Mutations at the interface of an antibody Fv with a Roseateles GFA family protein

The antibody Fv covered a surface of strands and adjoining loops on its target, a GFA family protein from Roseateles. This surface included a stretch near the N-terminus and mixed charged and polar residues with a few nonpolar ones. All structures and binding effects described here were computed, and none was measured.

Target sequence: MTATETSDLLASCYCGAVGLHCEANPKSVIHCHCQQCRRLSGAAFTTWLSLPREATVVSGRTNLQQFAPSENGLRHFCMRCGTHVFTEDRRFPDILGVPAGILSSALTAQPSSHYFVSNKATWHACHDDLPKFGGLSGFERIDLA

Starting Fv: VH: QVQLQQSDAELVKPGASVKISCKASGYTHTRFAIHWAKQKPEQGLEWIGYIYISLGDTKYNEKFKGKATLTADKSSSTAYMQLNSLTSEDSAVYFCKRFAKGHWGQGTTLTVSS VL: DIQMTQSPASLSVSVGETVTITCRASENIEKKLAWYQQKQGKSPQLLVYAASKLADGVPSRFSGSGSGTQYSLKINSLQSEDFGSYYCQHLYELPLTFGGGTRLEIK

Predicted complex (target, then binder):
């Protein structure tokens, strides 16, 4: 990777009180269909960017409300407008998880895969050709069988 | 290689405005932010704000709202900072830079003198 | 705004000595701290990012450490080219505030 291939990412909550600027490409872009992601977003799945924490500045942190859905996870929402801005997982301390839907900048990286597809909403159909993973772990390849 | 080239030193009178440029070269796109900082010998470095070149989105240090205006021209990959209503307190060296990559422009010296 | 208190403000030392410069943040900045070196008349250059990671091309005699509110830059076995000014900056929340600087002079 060279500096000429890196794009900065900008994101903000709906009301603008919380912003995010990352000076790196995402380490990954994936679609997660797990029950937690579905329930906390109210959407069929969440498209996650894995951003390097050290290359990311969050502005307006005083407007964030936290929710810990598990021992390891901490989700940050704008307390004014409800937008899910980022999540942290203490097992991956160098990563911020950011929902791709809050980007205001272009995303040049493409999603690579769907995870937890065994938990996907029954009313949502995945018609793309991306690899699909599920099973008990959420990470078992299921579209080859 | 990646370079940030700033405009030349300026000598201006109080009350005037000045526009400092920062041309980014060595990038294949304009999807990045340029940050600005002010340095006075006695007061060290102060962060002014940033602009995202391709979108024109800005964030400012509250101390510089009204004093500094950040703009960009994505066709030339150039960020600009305009300083208004100049006083002697605005005399400083102004730098443009990337955020975490460590690229700094060479600096533009502004002297505000009667 | 997060205040960065940098010390010492100046230091007079000889080539070959070991120096430690410190920055204290007014609140936890989660290791989002950079160190810069500035030679007189030149622009600052990045030495350390993320509190402890060396920027490309920086000699291994430089090291950064710290967490929470307390951070340090250590320079082992000073060389003549190391004299100049040093600044910390936090990258945690806007505004991205700098420390007051440390001027490192030859004794």
């Amino acid at each position: 990777m060279t500096a000429t291939e890196t794009s900065d990412l900008l994101a903000s909550c709906y009301c603008g009180a919380v912003g995010l600027h990352c000076e790196a490409n995402p380490k990954s872009v994936i679609h997660c269909h797990c029950q937690q992601c579905r329930r906390l977003s109210g959407a069929a799945f969440t498209t996650w960017l894995s951003l390097p924490r050290e290359a990311t500045v969050v502005s307006g942190r005083t407007n964030l409300q936290q929710f810990a859905p598990s021992e390891n996870g901490l989700r940050h929402f704008c307390m004014r407008c409800g937008t899910h801005v980022f999540t942290e997982d203490r097992r991956f301390p160098d990563i911020l998880g950011v929902p791709a839907g809050i980007l205001s900048s272009a995303l040049t990286a493409q999603p690579s895969s769907h995870y937890f597809v065994s938990n996907k909403a029954t009313w949502h159909a995945c018609h793309d050709d991306l690899p699909k993973f599920g099973g008990l772990s959420g990470f078992e390849r299921i579209d080859l069988a | 290689q990646v370079q940030l080239q700033q405009s030349d030193a300026e000598l201006v009178k109080p009350g005037a405005s000045v526009k400092i440029s920062c041309k980014a070269s060595g990038y294949t796109h304009t999807r990045f932010a340029i940050h600005w900082a002010k340095q006075k010998p006695e007061q060290g470095l102060e962060w002014i704000g940033y602009i995202y070149i391709s979108l024109g989105d800005t964030k400012y240090n509250e101390k510089f709202k009204g004093k500094a205006t950040l703009t960009a021209d994505k066709s030339s990959s150039t960020a600009y900072m305009q300083l208004n209503s100049l006083t002697s307190e605005d005399s400083a060296v102004y730098f443009c830079k990337r955020f975490a990559k460590g690229h700094w422009g060479q600096g533009t010296t502004l002297t505000v003198s009667s | 705004d997060i205040q960065m208190t940098q010390s010492p403000a100046s230091l007079s030392v000889s080539v070959g000595e070991t120096v430690t410069i410190t920055c204290r943040a007014s609140e936890n900045i989660e290791k989002k701290l950079a160190w810069y070196q500035q030679k007189q008349g030149k622009s600052p250059q990045l030495l350390v990012y993320a509190a402890s990671k060396l920027a490309d091309g920086v000699p291994s005699r430089f090291s950064g450490s710290g967490s929470g509110t307390q951070y340090s830059l250590k320079i082992n076995s000073l060389q003549s080219e190391d004299f100049g000014s040093y600044y910390c900056q936090h990258l945690y929340e806007l505004p991205l505030t700098f420390g007051g600087g440390t001027r490192l002079e030859i004794k």

Residues are numbered sequentially along each chain, without an antibody numbering scheme. Binder residues are marked heavy-chain or light-chain, and all others belong to the target. Each variant was made from and compared with the current lead, initially the starting Fv.

Light-chain E30Y replaced a glutamate that formed a salt bridge with Arg53 and lay near the like-charged Glu88. Predicted binding was reduced. The tyrosine found no stable contact, which suggests that the salt bridge was worth more than any relief from repulsion by Glu88.

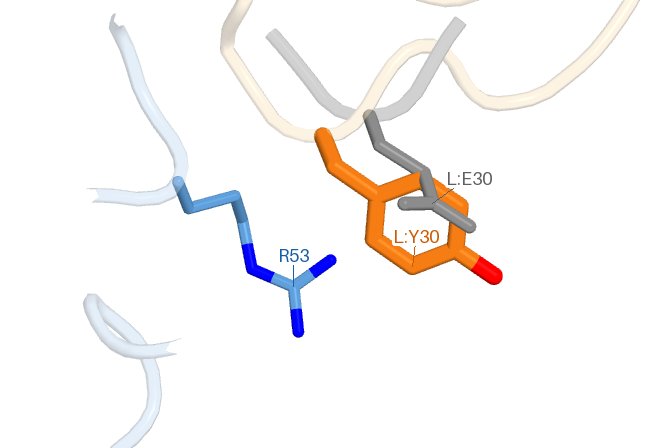
Light-chain E30Y beside Arg53, with the old side chain in gray, the new one in orange and target residues in blue. Only one of the repeated predictions is pictured each time, with dashes for its possible hydrogen bonds; only those that persist from model to model count as bonds in the text.

Light-chain E93P altered a CDR-L3 glutamate that rested against Ser59 and hydrogen-bonded to the backbone of Gly60 and Arg61. The variant scored far below the current lead. Proline touched only Arg61, and neighboring light-chain Tyr92 lost its backbone hydrogen bond to that residue. Proline has no polar side chain to replace the glutamate's bonds, and its ring may also have distorted the loop.

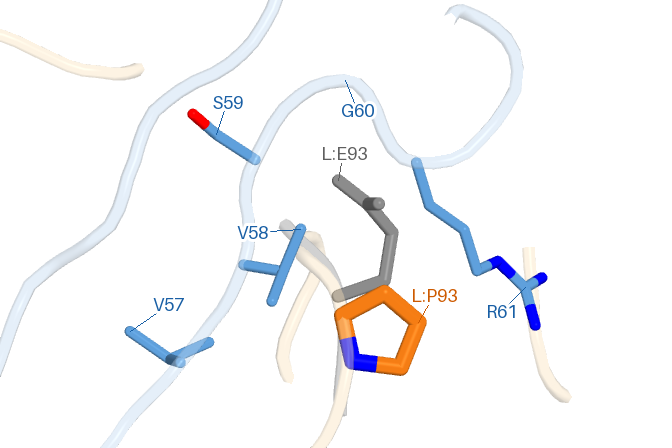
Light-chain E93P with target residues Val57 to Arg61.

Heavy-chain F99Y added a hydroxyl to a CDR-H3 phenylalanine that lay against His21, Glu23 and Val57 and bonded to Glu23 through its backbone. This reduced predicted binding. Tyrosine kept those contacts and also reached Ala55, so the contacts did not explain the result, although partly burying a hydroxyl may have carried a cost.

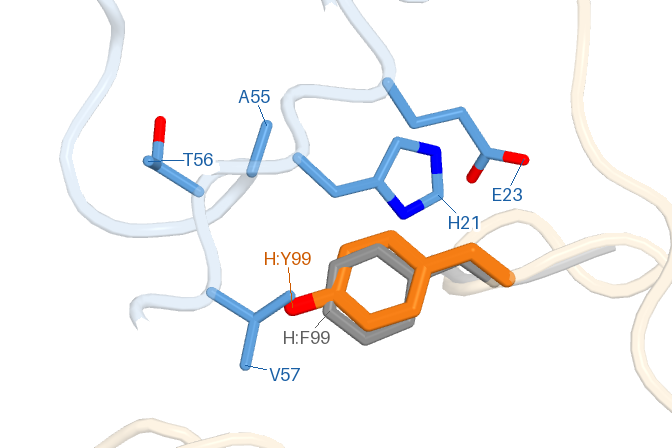
Heavy-chain F99Y among His21, Glu23, Ala55, Thr56 and Val57.

Heavy-chain R31S+A33G changed two CDR-H1 residues whose backbones bonded to Asp8; the arginine also packed against Ser7 and hydrogen-bonded to it. The pair scored below the current lead. The bonds to Asp8 survived, but the arginine's contacts with Ser7 were gone. Either that loss or the flexibility of glycine could have been responsible.

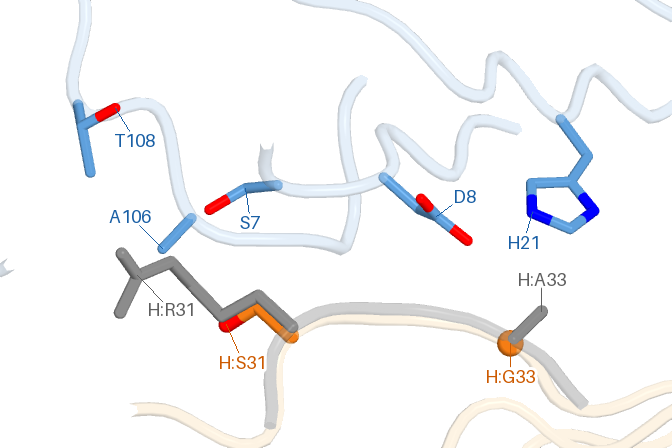
Heavy-chain R31S+A33G near Ser7, Asp8 and His21.

In heavy-chain A100S + light-chain E93D, the original alanine bonded to Glu23 through its backbone, while the glutamate held the segment from Ser59 to Arg61. Predicted binding was improved, and this variant became the current lead. Serine added a side-chain hydrogen bond to Glu23. Aspartate kept the glutamate's contacts and also packed against Arg61, and light-chain Lys32 no longer sat close to that arginine's charge. Both mutations plausibly refined existing polar contacts, but neither was tested alone.

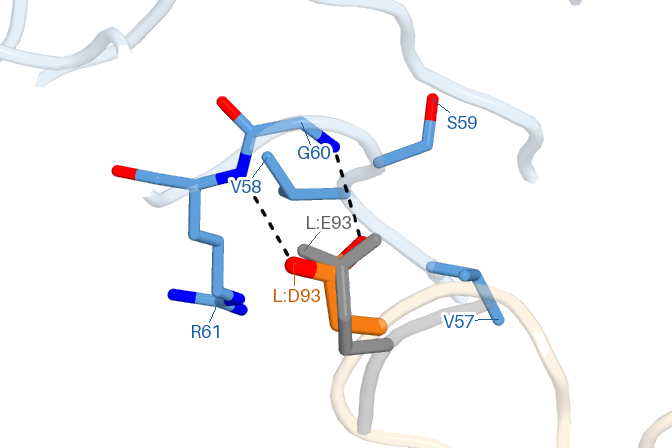
Light-chain E93D with target residues Val57 to Arg61.

Heavy-chain R98H + light-chain D93R replaced an arginine that formed salt bridges with Asp8 and Glu23, together with the aspartate bonded to the backbone of Gly60 and Arg61. Predicted binding was greatly reduced. The complex could not be modelled reliably, leaving the new contacts unknown. A shorter, mostly neutral histidine would probably not sustain both bridges, and the new arginine might repel Arg61.

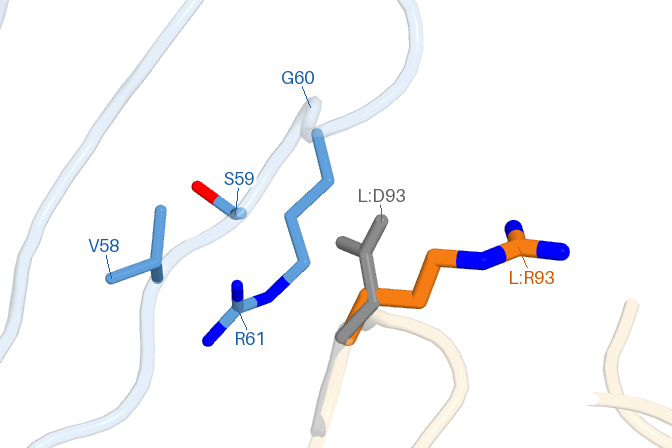
Light-chain D93R, superimposed on the pose of the current lead, with target residues Val58 to Arg61.

Light-chain K53Y+D93Q exchanged a lysine that formed a salt bridge with Glu54 and the same backbone-binding aspartate. The variant scored far below the current lead. Tyrosine made no lasting contact, and glutamine lay against Arg61 without the hydrogen bonds. The target backbone may favor a charged acceptor over a neutral amide, although the lost salt bridge could also have contributed.

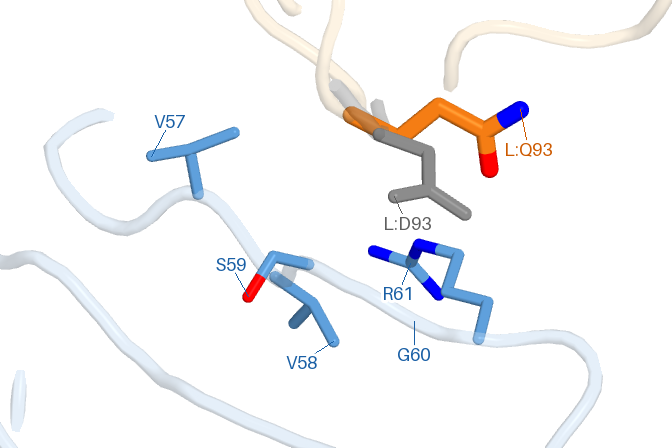
Light-chain D93Q with target residues Val57 to Arg61.

Light-chain K32E reversed the charge of a lysine that hydrogen-bonded to the backbone of Arg53 and Thr56. Predicted binding was essentially unchanged, and the mutation was not kept. Glutamate packed against Arg53 and formed salt bridges with it and Arg61, apparently an even trade for the lost backbone bonds.

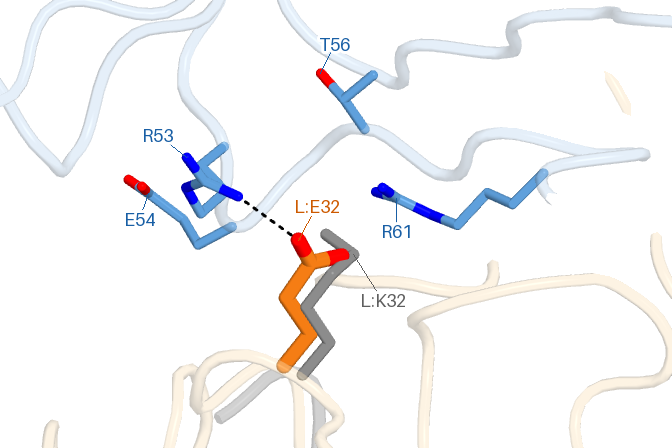
Light-chain K32E among Arg53, Glu54, Thr56 and Arg61.

Heavy-chain Y52Q replaced a CDR-H2 tyrosine that hydrogen-bonded to the Asp8 backbone and lay against Asp8, Leu10 and Ser105. A large reduction in predicted binding followed, and no dependable pose emerged. Glutamine can form hydrogen bonds, but it probably could not replace the broad, rigid packing surface of the ring.

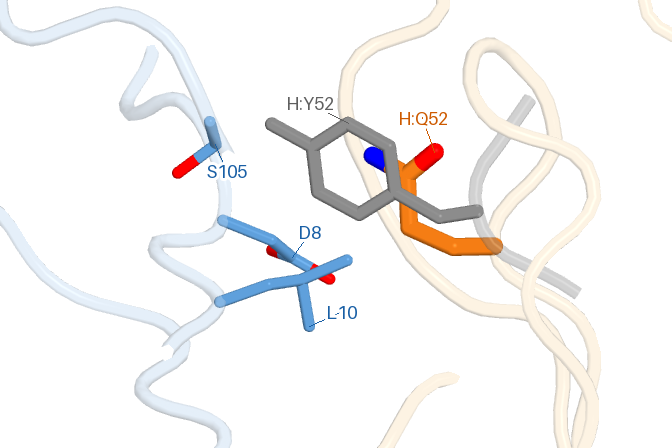
Heavy-chain Y52Q near Asp8, Leu10 and Ser105.

Light-chain E30F+Y92R changed the glutamate paired with Arg53 and a tyrosine that met Arg61 through packing and a backbone hydrogen bond. This combination scored far below the current lead. Phenylalanine only grazed Arg53, and the new arginine placed its positive charge beside Arg61. Light-chain Asp93 gained a salt bridge with Arg61 but lost its hold on Ser59 and Gly60, while heavy-chain Lys101 lost its bond to Glu23. Repulsion probably compounded the loss of the Arg53 bridge.

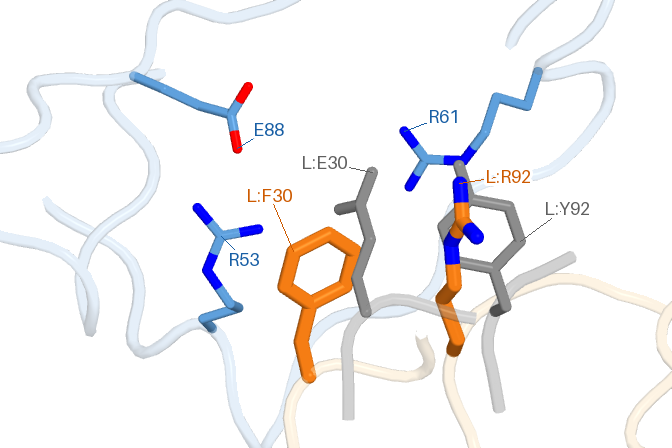
Light-chain E30F+Y92R with Arg53, Arg61 and Glu88.

Heavy-chain T28Y put an aromatic ring in place of a CDR-H1 threonine that hydrogen-bonded to the Thr4 backbone. Predicted binding was reduced. Tyrosine lost that bond and merely brushed Thr2, suggesting that a short polar side chain better suited the target's N-terminal stretch.

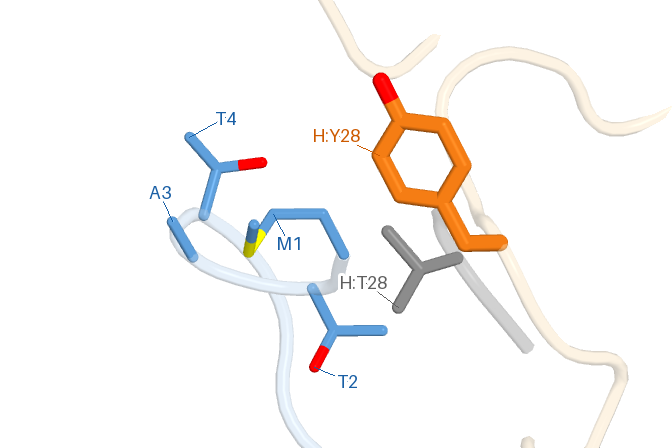
Heavy-chain T28Y with target residues Met1 to Thr4.

Light-chain E30Y was then made in the current lead carrying heavy-chain A100S + light-chain E93D, where the glutamate still paired with Arg53. Here predicted binding was greatly reduced. Tyrosine again lacked a stable partner, strengthening the inference that this position needed its negative charge.

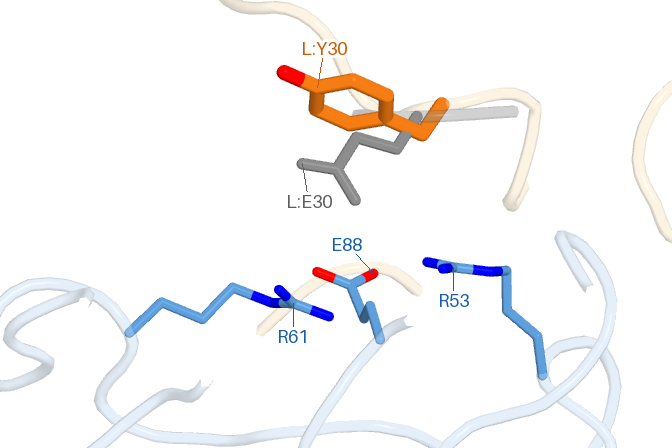
Light-chain E30Y with Arg53, Arg61 and Glu88.

Light-chain L91R replaced a CDR-L3 leucine that made only glancing contact with Thr56 and Val57. The variant scored above the current lead and took its place. Arginine likewise only skimmed those residues and Glu54. Elsewhere, heavy-chain Thr28, Tyr50 and Ser100 gained packing against the target's Glu5, His21 and Glu23, respectively, while heavy-chain Ser100 lost its side-chain hydrogen bond and light-chain Lys53 its salt bridge. The arginine's own contacts did not explain the gain; attraction toward Glu54 or a small shift of the Fv may have contributed.

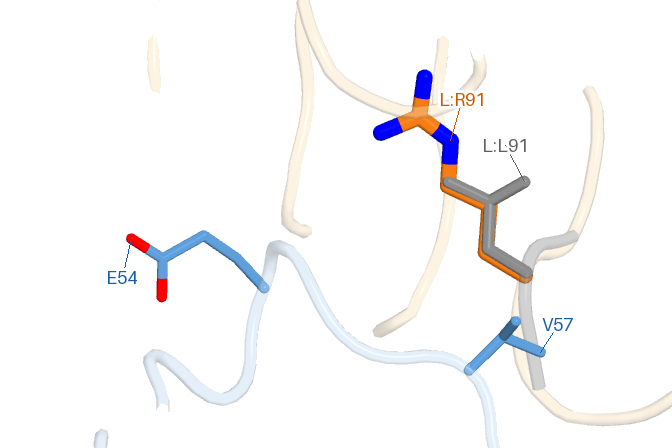
Light-chain L91R near Glu54 and Val57.

Heavy-chain D57M + light-chain D93I substituted nonpolar residues for two aspartates, the first resting against Leu10 and the second holding the segment from Ser59 to Arg61. Predicted binding was sharply reduced. Methionine kept the Leu10 contact and reached Ser104, whereas isoleucine retained only packing against Arg61. The lost hydrogen bonds to the target backbone were the likelier cause, although the mutations were not separated.

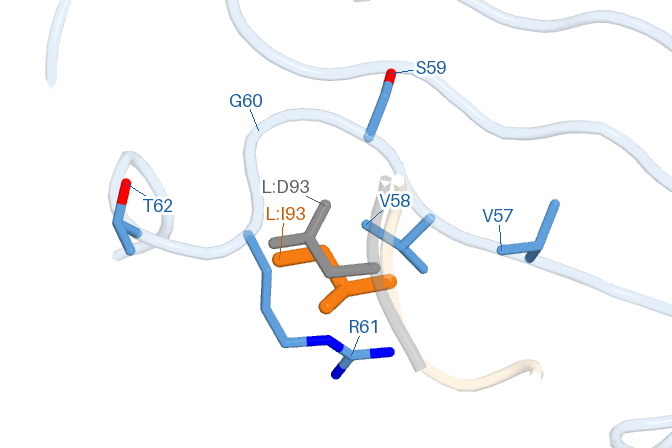
Light-chain D93I with target residues Val57 to Thr62.

Heavy-chain R31N+Y52H changed the arginine hydrogen-bonded to Ser7 and the tyrosine lying against Asp8 and Leu10. The variant scored below the current lead. Both new residues kept their bonds to the Asp8 backbone, and histidine still touched Leu10, but the Ser7 bond and the ring's packing against Asp8 disappeared. Histidine may have preserved more of the tyrosine's role than glutamine had, and either mutation could account for the decline.

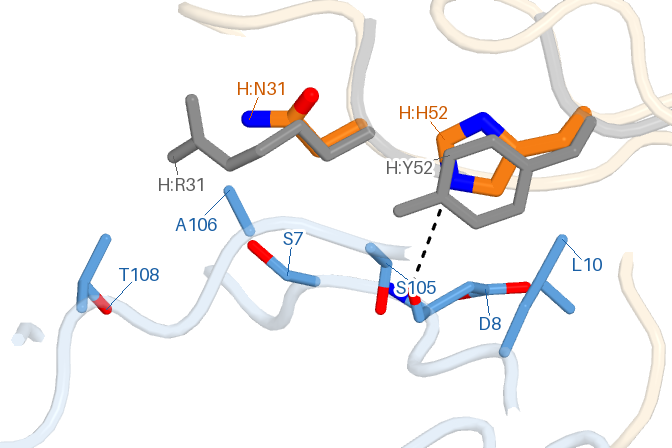
Heavy-chain R31N+Y52H near Ser7, Asp8, Leu10 and Ser105.

The best design overall carried heavy-chain A100S and light-chain L91R+E93D. It scored far above the starting Fv, and its interface was predicted with confidence.

Final Fv: VH: QVQLQQSDAELVKPGASVKISCKASGYTHTRFAIHWAKQKPEQGLEWIGYIYISLGDTKYNEKFKGKATLTADKSSSTAYMQLNSLTSEDSAVYFCKRFSKGHWGQGTTLTVSS VL: DIQMTQSPASLSVSVGETVTITCRASENIEKKLAWYQQKQGKSPQLLVYAASKLADGVPSRFSGSGSGTQYSLKINSLQSEDFGSYYCQHRYDLPLTFGGGTRLEIK

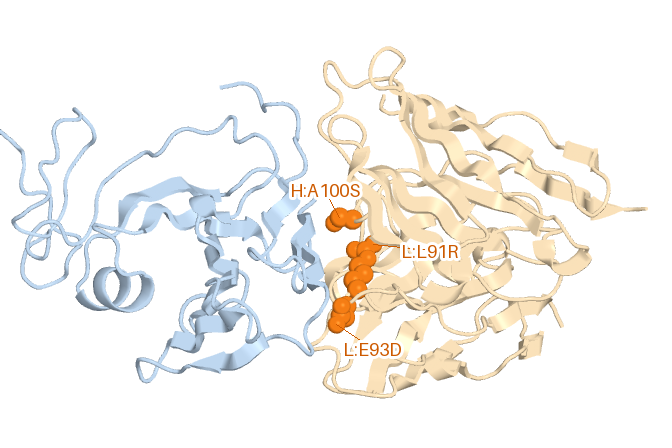
The final complex, with the target in pale blue, the binder in pale orange and the side chains that differ from the start as orange spheres.

Overall, the predictions favored a binder that matched this target's charges and exposed backbone. On the heavy-chain side, that meant arginine at position 98 to bridge Asp8 and Glu23, phenylalanine at 99 against His21 and Val57, and backbone bonds from positions 99 to 101 to Glu23, with serine at 100. Heavy-chain Tyr52 supplied a ring against Asp8 and Leu10, while heavy-chain Thr28 and Arg31 supplied hydrogen bonds to the N-terminal stretch. On the light-chain side, the predictions favored glutamate at position 30 opposite Arg53, an acidic residue at 93 against the backbone of Gly60 and Arg61, tyrosine at 92 and, for less clear reasons, arginine at 91. Light-chain position 32 tolerated either charge.

The predictions disfavored aromatic residues at light-chain position 30 and tyrosine at heavy-chain positions 28 and 99. Every variant that removed the acid at light-chain position 93 or introduced arginine at light-chain position 92 or 93 scored far lower, though most carried a second mutation. Added bulk or nonpolar contact did not make up for lost salt bridges and hydrogen bonds in predicted binding.